Interviewer: The target is a QlrG family phage protein from Clostridium perfringens, or possibly one domain of it.

Target sequence: MSLEELKKYLCIDCDEDDDLLLGLLEAAEEYLTNAGVKKDYRKKLYSLAVKLLVKNWYDDEESISIGNKNDKAQFALNSIITQLKYCGDNNV

Starting nanobody, numbered sequentially: QVQLQESGGGLVQAGGSLRLSCAASGSSIENEIVGWYRQAPGKQREFVAISVGDFDHDAGSVKGRFTISRDNAKNTVYLQMNSLEPEDTAVYYCNVKDSYGSYWGQGTQVTVSA

The two are predicted to dock like this:
């Protein structure tokens, strides 16, 4: 995933946090690998999982805020991870 | 406001080790995103290591050689650098991202001689 695509998703239009965002992107890919998700940007669901994970870490409101926004993002991410893990197994 | 002070840089021979420290003041870093970045002469600043939640990640260029850690009692972030190579020569910066913004230290020079 390009940095520009990630910034577009996060609605960031400056370069101030480019180094931080690249670090978070790499961390998200490793996090998903450790969670049993194969790196595969051909799958739109994988691309979304990476974006959601970076947004969850980067968005200051998610680290402090308690509420439906944080709950919805975390629930969506967990559901996506589960689907990516088991859809690759061909429902054996 | 978070203020950051890096220390522990210096001159070291290839194969050696250094431990960088980043002392934070003004606010706790315990639940914040913390990281280390470096800039060699004539290059863009690059990611080295990051700690987010309970998950730590080091960049592929330093994979397995550098370890980020925290000491919450001292409000301090560390970078343990092992098996240093001349290409690790750079100014090293720590970064903290909280709900109000990103904060950077002034940097500490690391020089690795062949």
């Amino acid at each position: 995933m390009s940095l520009e695509e990630l910034k577009k998703y996060l609605c960031i239009d400056c370069d101030e946090d480019d180094d931080l965002l690249l670090g978070l992107l790499e961390a998200a890919e490793e996090y998903l690998t450790n969670a049993g998700v194969k790196k595969d940007y051909r799958k739109k669901l994988y691309s979304l999982a990476v974006k959601l994970l970076v947004k969850n870490w980067y968005d200051d409101e998610e680290s402090i805020s308690i509420g439906n926004k944080n709950d919805k993002a975390q629930f969506a991410l967990n559901s996506i991870i589960t689907q990516l893990k088991y859809c690759g197994d061909n429902n054996v | 406001q978070v203020q950051l002070q890096e220390s522990g840089g210096g001159l070291v021979q290839a194969g050696g080790s250094l431990r960088l420290s980043c002392a934070a003041s003004g606010s706790s870093i315990e639940n914040e995103i913390v990281g280390w970045y470096r800039q060699a002469p004539g290059k863009q600043r690059e990611f080295v290591a990051i700690s987010v939640g309970d998950f730590d990640h080091d960049a592929g260029s330093v994979k397995g050689r550098f370890t980020i850690s925290r000491d919450n009692a001292k409000n301090t972030v560390y970078l343990q650098m092992n098996s240093l190579e001349p290409e690790d020569t750079a100014v090293y910066y720590c970064n903290v991202k909280d709900s109000y913004g990103s904060y950077w230290g002034q940097g500490t020079q690391v020089t690795v001689s062949a």

All structures and binding outcomes here are computed, not measured.

What does arginine in place of the binder's Ser99 do?

Designer: Ser99, in CDR3, only grazes the target's Asp60. The mutation is predicted to strengthen binding and becomes the current lead. Arginine lies against target Glu61 and Glu62, forming a salt bridge with the latter. The pose also shifts, adding contacts with target Leu22, Leu24 and Glu26, so charge may be only part of the reason.

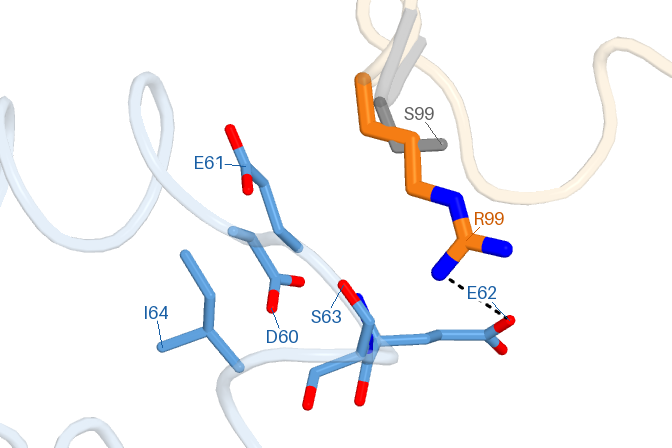
Arginine (orange) in place of Ser99 (gray), with target residues Asp60 to Ile64 in blue. Only one of the repeated predictions is pictured each time, with dashes for its possible hydrogen bonds; only those that persist from model to model count as bonds in the text.

Interviewer: What about leucine in place of Ile50, with tryptophan in place of Lys97?

Designer: Ile50 touches target Gly23 and Leu24, while Lys97 pairs with target Asp17 and rests on Leu20 and Tyr58. The variant ranks far lower. No reliable pose emerges, and either altered shape or lost charge could be responsible.

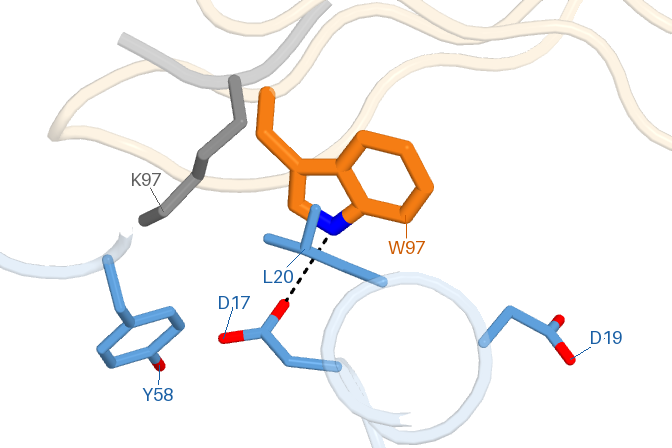
Tryptophan in place of Lys97, with target Asp17, Leu20 and Tyr58.

Interviewer: And tyrosine in place of Ser102?

Designer: This CDR3 serine just reaches target Asp17. The predicted effect is negative. Tyrosine hydrogen-bonds to target Asp17 and Tyr58 and meets Leu20, which the binder's Tyr37 stops touching. These contacts don't clearly explain the decline.

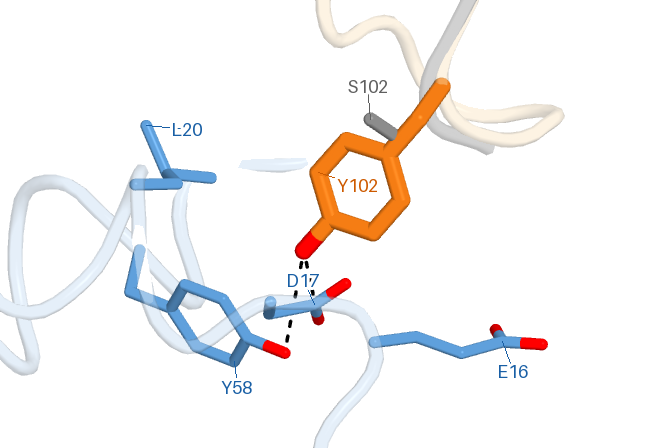
Tyrosine in place of Ser102, with target Asp17, Leu20 and Tyr58.

Interviewer: How does asparagine in place of His57 fare?

Designer: His57, in CDR2, hydrogen-bonds to target Glu26 and Glu30 and covers Ala27. The modelled interaction gets much weaker, with no dependable pose. Asparagine probably cannot span the two glutamates as the ring does.

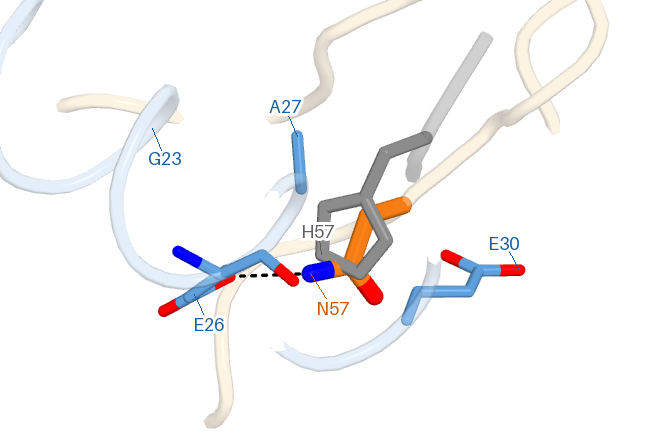
Asparagine in place of His57, with target Glu26, Ala27 and Glu30.

Interviewer: Threonine in place of Val52, plus isoleucine in place of Phe55?

Designer: In CDR2, Val52 contacts target Leu24 and Trp57, and Phe55 lies across Ala27, Glu30 and Tyr31. The pair is expected to reduce affinity sharply. The binder's placement becomes uncertain, perhaps from adding a hydroxyl at a hydrophobic patch, losing the flat ring, or both.

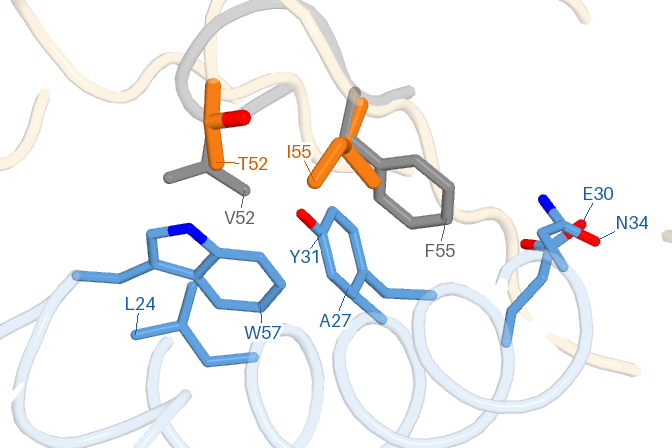
Threonine in place of Val52 and isoleucine in place of Phe55, overlaid on the earlier pose, with target Leu24, Tyr31 and Trp57.

Interviewer: What about tyrosine in place of Val52, by itself?

Designer: Valine sits against target Leu24 and Trp57. Tyrosine ranks far lower and yields no trustworthy pose. The space there is probably too tight for its ring.

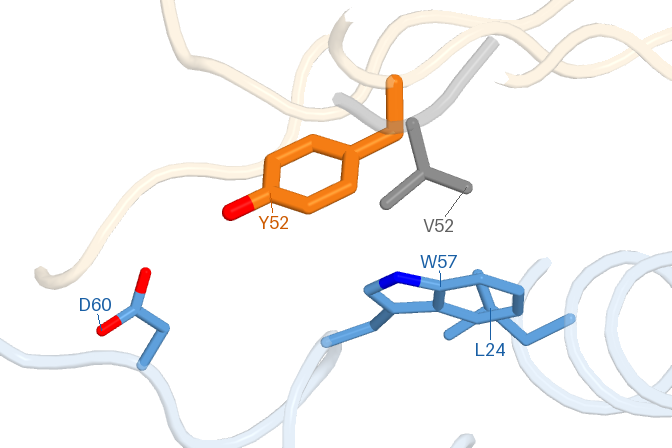
Tyrosine in place of Val52, overlaid on the earlier pose, with target Leu24 and Trp57.

Interviewer: And methionine in place of Phe55?

Designer: Phenylalanine covers target Ala27, Glu30 and Tyr31. Predicted binding is about the same, so the current lead stays. Methionine keeps the Glu30 and Tyr31 contacts but loses Ala27, and the binder's Gly60 loses its backbone hydrogen bond to target Glu26. A flexible hydrophobic chain apparently suffices.

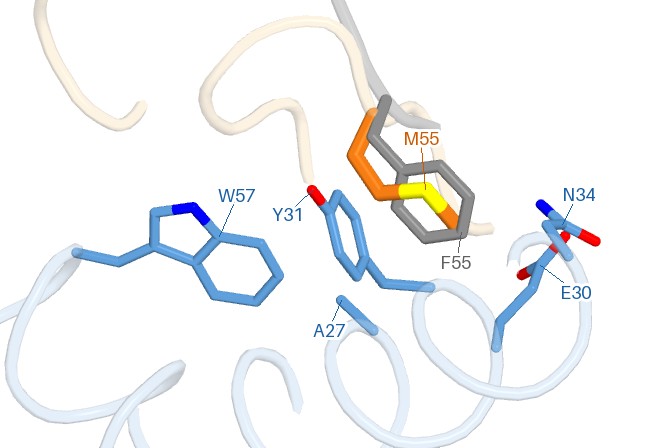
Methionine in place of Phe55, with target Ala27, Glu30 and Tyr31.

Interviewer: This round has valine in place of Ile50 and glutamate in place of Ser102. What happens?

Designer: Ile50 rests on target Gly23 and Leu24, and Ser102 brushes Asp17. Together the mutations are predicted to weaken binding greatly, leaving the pose unresolved. Valine may leave a gap, and glutamate may repel the target's acidic residues, but the effects can't be separated.

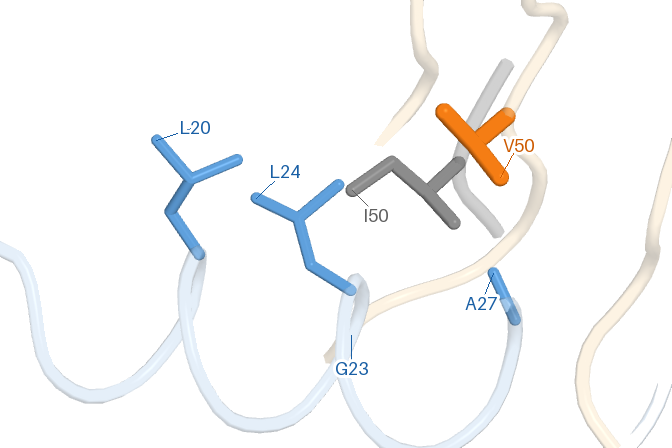
Valine in place of Ile50, with target Gly23 and Leu24.

Interviewer: Lysine in place of Glu32, with arginine in place of Tyr100?

Designer: Neither original residue touches the target consistently. The ranking hardly moves, and neither mutation is kept. Lys32 only skims target Glu62 and Arg100 finds no steady partner, though the binder's Lys97 gains packing against target Asp17.

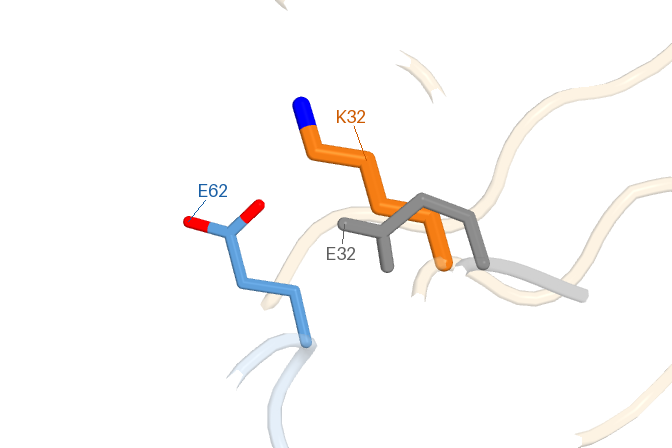
Lysine in place of Glu32, with target Glu62.

Interviewer: What of glycine in place of Val52 and valine in place of Ala59?

Designer: Val52 meets target Leu24 and Trp57, while Ala59 lightly touches Glu26. The predicted effect is strongly negative, with no convincing pose. Glycine plausibly empties a hydrophobic contact, though the added bulk at 59 could also matter.

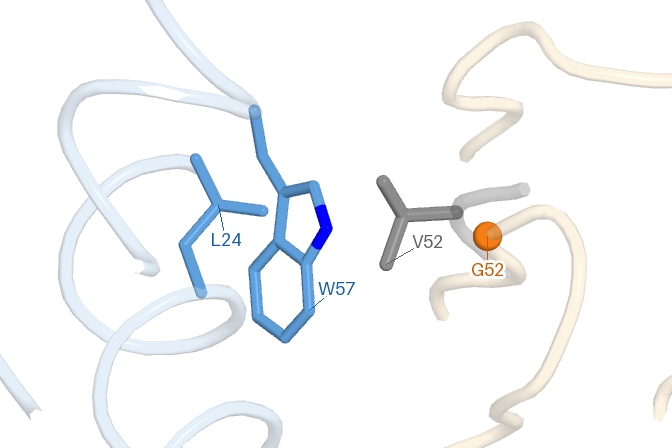
Glycine in place of Val52, with target Leu24 and Trp57.

Interviewer: Arginine in place of the binder's Glu30, and glycine in place of Asp54?

Designer: Both positions lack stable target contacts. Expected affinity is essentially unchanged, so the current lead stands. The replacements make none either, suggesting that charge changes without a partner do little.

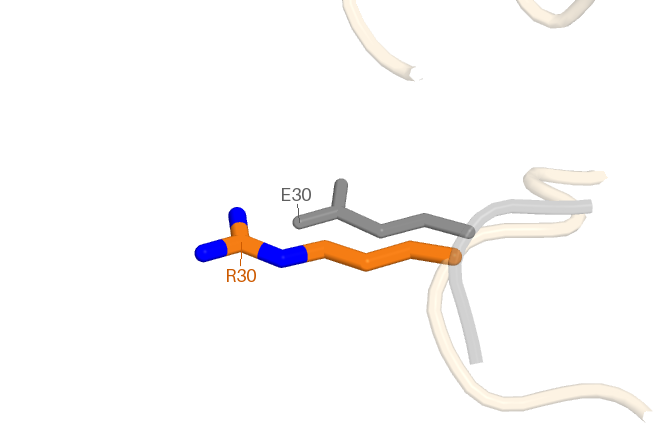
Arginine in place of the binder's Glu30, with no target residue near enough to draw.

Interviewer: How about glutamine in place of Gly53, with arginine in place of Ser102?

Designer: Gly53 has no lasting contact, and Ser102 grazes target Asp17. The pair is expected to enhance affinity, and both join the current lead. Gln53 lies against target Trp57. Arg102 forms salt bridges with target Asp17 and Asp19, hydrogen-bonds to the Glu16 backbone and touches Leu20. The binder's Tyr37 and Ile50 lose contact with Leu20 and Leu24, respectively. Arginine seems well suited to this acidic patch, but neither mutation can take sole credit.

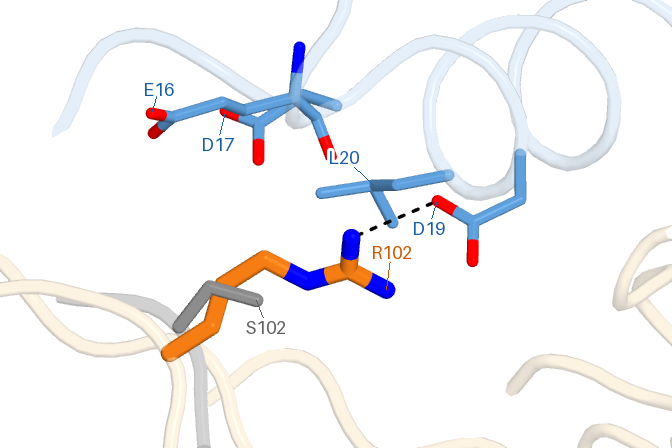
Arginine in place of Ser102, with target Glu16, Asp17, Asp19 and Leu20.

Interviewer: Phenylalanine in place of Ile33, plus tyrosine in place of Lys97?

Designer: Ile33, in CDR1, skims target Leu20, Leu24, Trp57 and Tyr58. Lys97 contacts Leu20 and Tyr58, hydrogen-bonding to the latter's backbone. The modelled interaction gets far weaker. Phe33 meets target Trp57, Tyr97 retains Leu20 and Tyr58, and both reach Glu61, but the hydrogen bond disappears. Losing that bond and lysine's charge may outweigh the added packing.

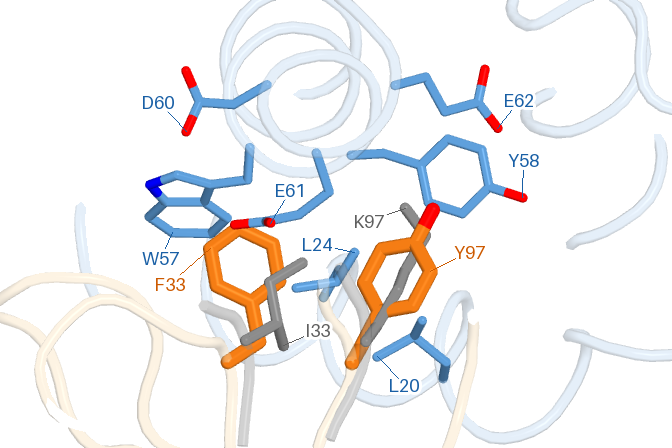
Phenylalanine in place of Ile33 and tyrosine in place of Lys97, with target Leu20, Trp57, Tyr58 and Glu61.

Interviewer: And proline in place of Ile33?

Designer: Isoleucine makes those light hydrophobic contacts, and the proline variant ranks lower. Proline keeps only a faint touch on target Trp57, although the binder's Tyr37 regains Leu20. Shorter reach or a constrained backbone may be the cost.

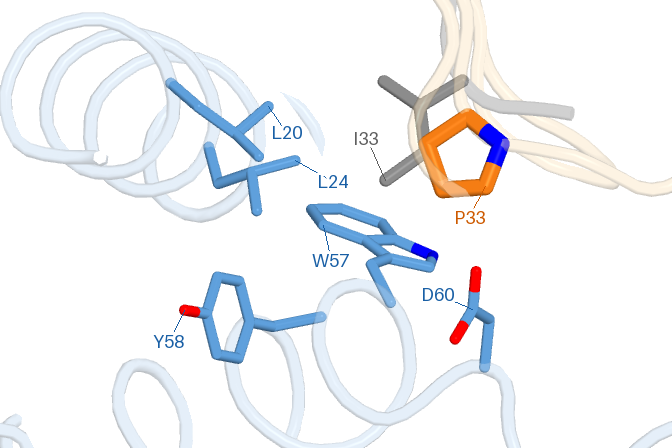
Proline in place of Ile33, with target Leu20, Leu24, Trp57 and Tyr58.

Interviewer: What follows from tryptophan in place of Gln53 and serine in place of His57?

Designer: Gln53 leans on target Trp57, while the binder's His57 bridges target Glu26 and Glu30 over Ala27. The combination is predicted to weaken binding. Tryptophan keeps the Trp57 contact, and serine touches Ala27 and bonds to Glu30 but loses Glu26. That loss may contribute, as may the binder's Asp58 approaching the like-charged target Glu30.

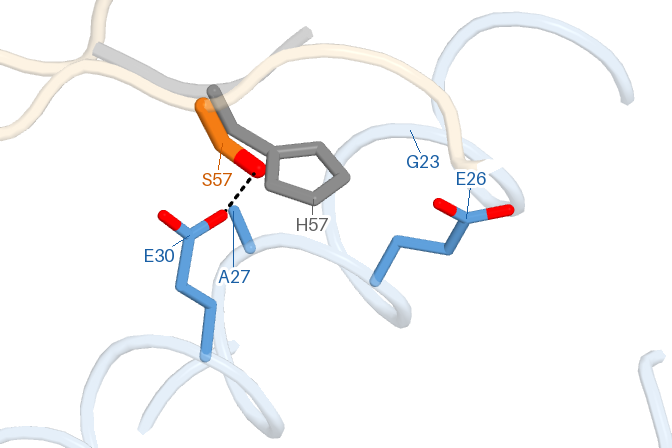
Serine in place of His57, with target Glu26, Ala27 and Glu30.

Interviewer: Histidine in place of Arg99?

Designer: In the current lead, Arg99 merely brushes target Asp60. The predicted effect is neutral, and arginine stays. Histidine grazes target Glu61 and Glu62. With the earlier salt bridge already absent, there was probably little to lose.

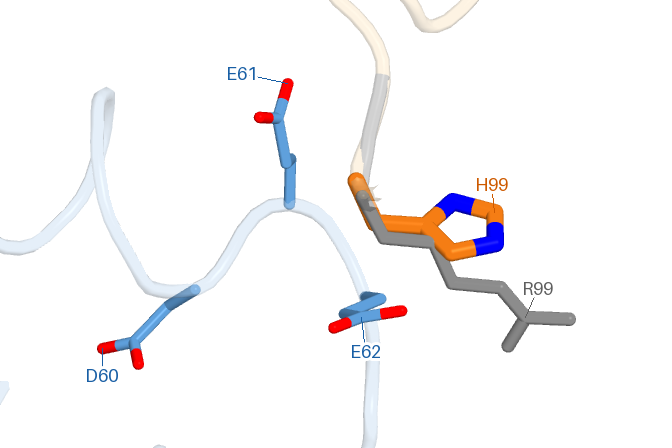
Histidine in place of Arg99, with target Asp60, Glu61 and Glu62.

Interviewer: What about lysine in place of Asp98?

Designer: This CDR3 aspartate has no steady partner on the target. The variant ranks about level and isn't kept. Lysine finds none either, which likely explains why reversing the charge matters so little.

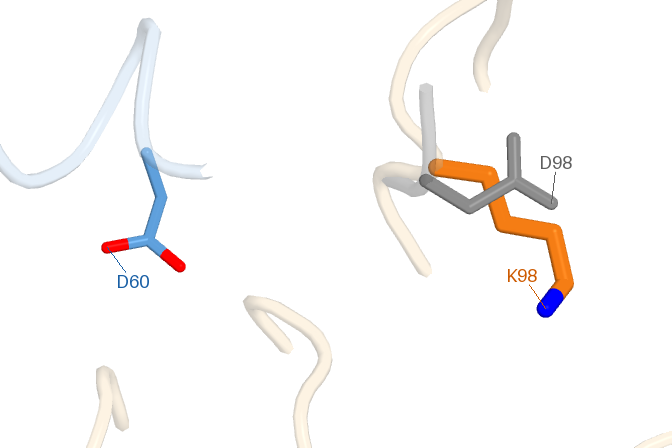
Lysine in place of Asp98, with target Asp60.

Interviewer: And leucine in place of Ile33?

Designer: Ile33 lightly touches target Leu20, Leu24, Trp57 and Tyr58. The modelled interaction holds steady, so isoleucine remains. Leucine settles against Leu20 and Leu24, apparently an even trade.

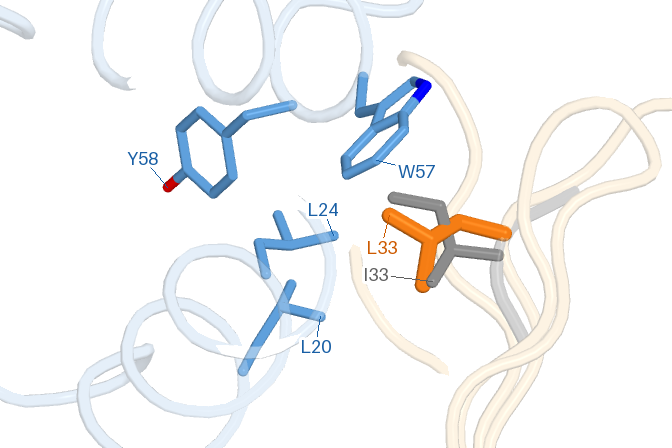
Leucine in place of Ile33, with target Leu20, Leu24, Trp57 and Tyr58.

Interviewer: Which design comes out best overall?

Designer: The one with arginine in place of Ser99, glutamine in place of Gly53 and arginine in place of Ser102. It ranks far higher than the start, with moderate confidence in its predicted interface.

Final sequence: QVQLQESGGGLVQAGGSLRLSCAASGSSIENEIVGWYRQAPGKQREFVAISVQDFDHDAGSVKGRFTISRDNAKNTVYLQMNSLEPEDTAVYYCNVKDRYGRYWGQGTQVTVSA

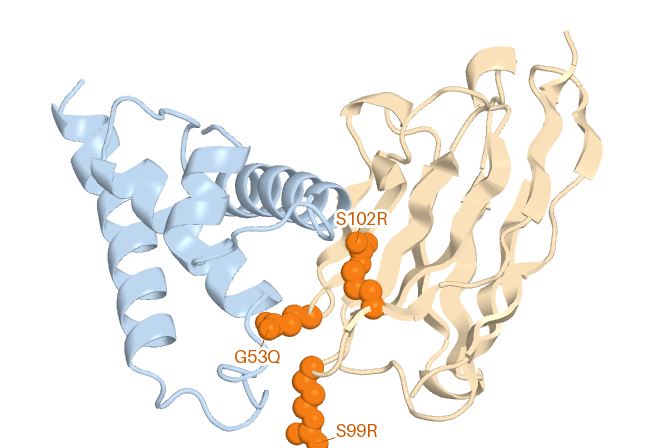
The final complex, with the target pale blue, the binder pale orange and the mutated side chains as orange spheres.

Interviewer: So what does this target want from a binder?

Designer: The predictions favor a closely fitted hydrophobic center bordered by partners for the target's acidic residues. The binder's Phe47, Ile50 and Phe55 cover the target's helical stretch from Leu22 to Tyr31, while Val52 and Gln53 meet its Trp57. Position 52 appears to need a compact hydrophobic side chain, whereas 55 tolerates methionine and 33 tolerates leucine.

Around that center, they favor histidine at 57 to bridge target Glu26 and Glu30, and lysine at 97 against Leu20 and Tyr58. Framework Arg45 pairs with target Asp19, and arginine at 102, favored alongside Gln53, engages Asp17 and Asp19. Arginine at 99 helps initially, though histidine later does about as well.

They disfavor tyrosine at 52 or 102, asparagine at 57 and proline at 33. Replacing Ile50 or Lys97 also looks risky, on the evidence of paired mutations only. Positive charge that reaches no target partner brings no predicted gain.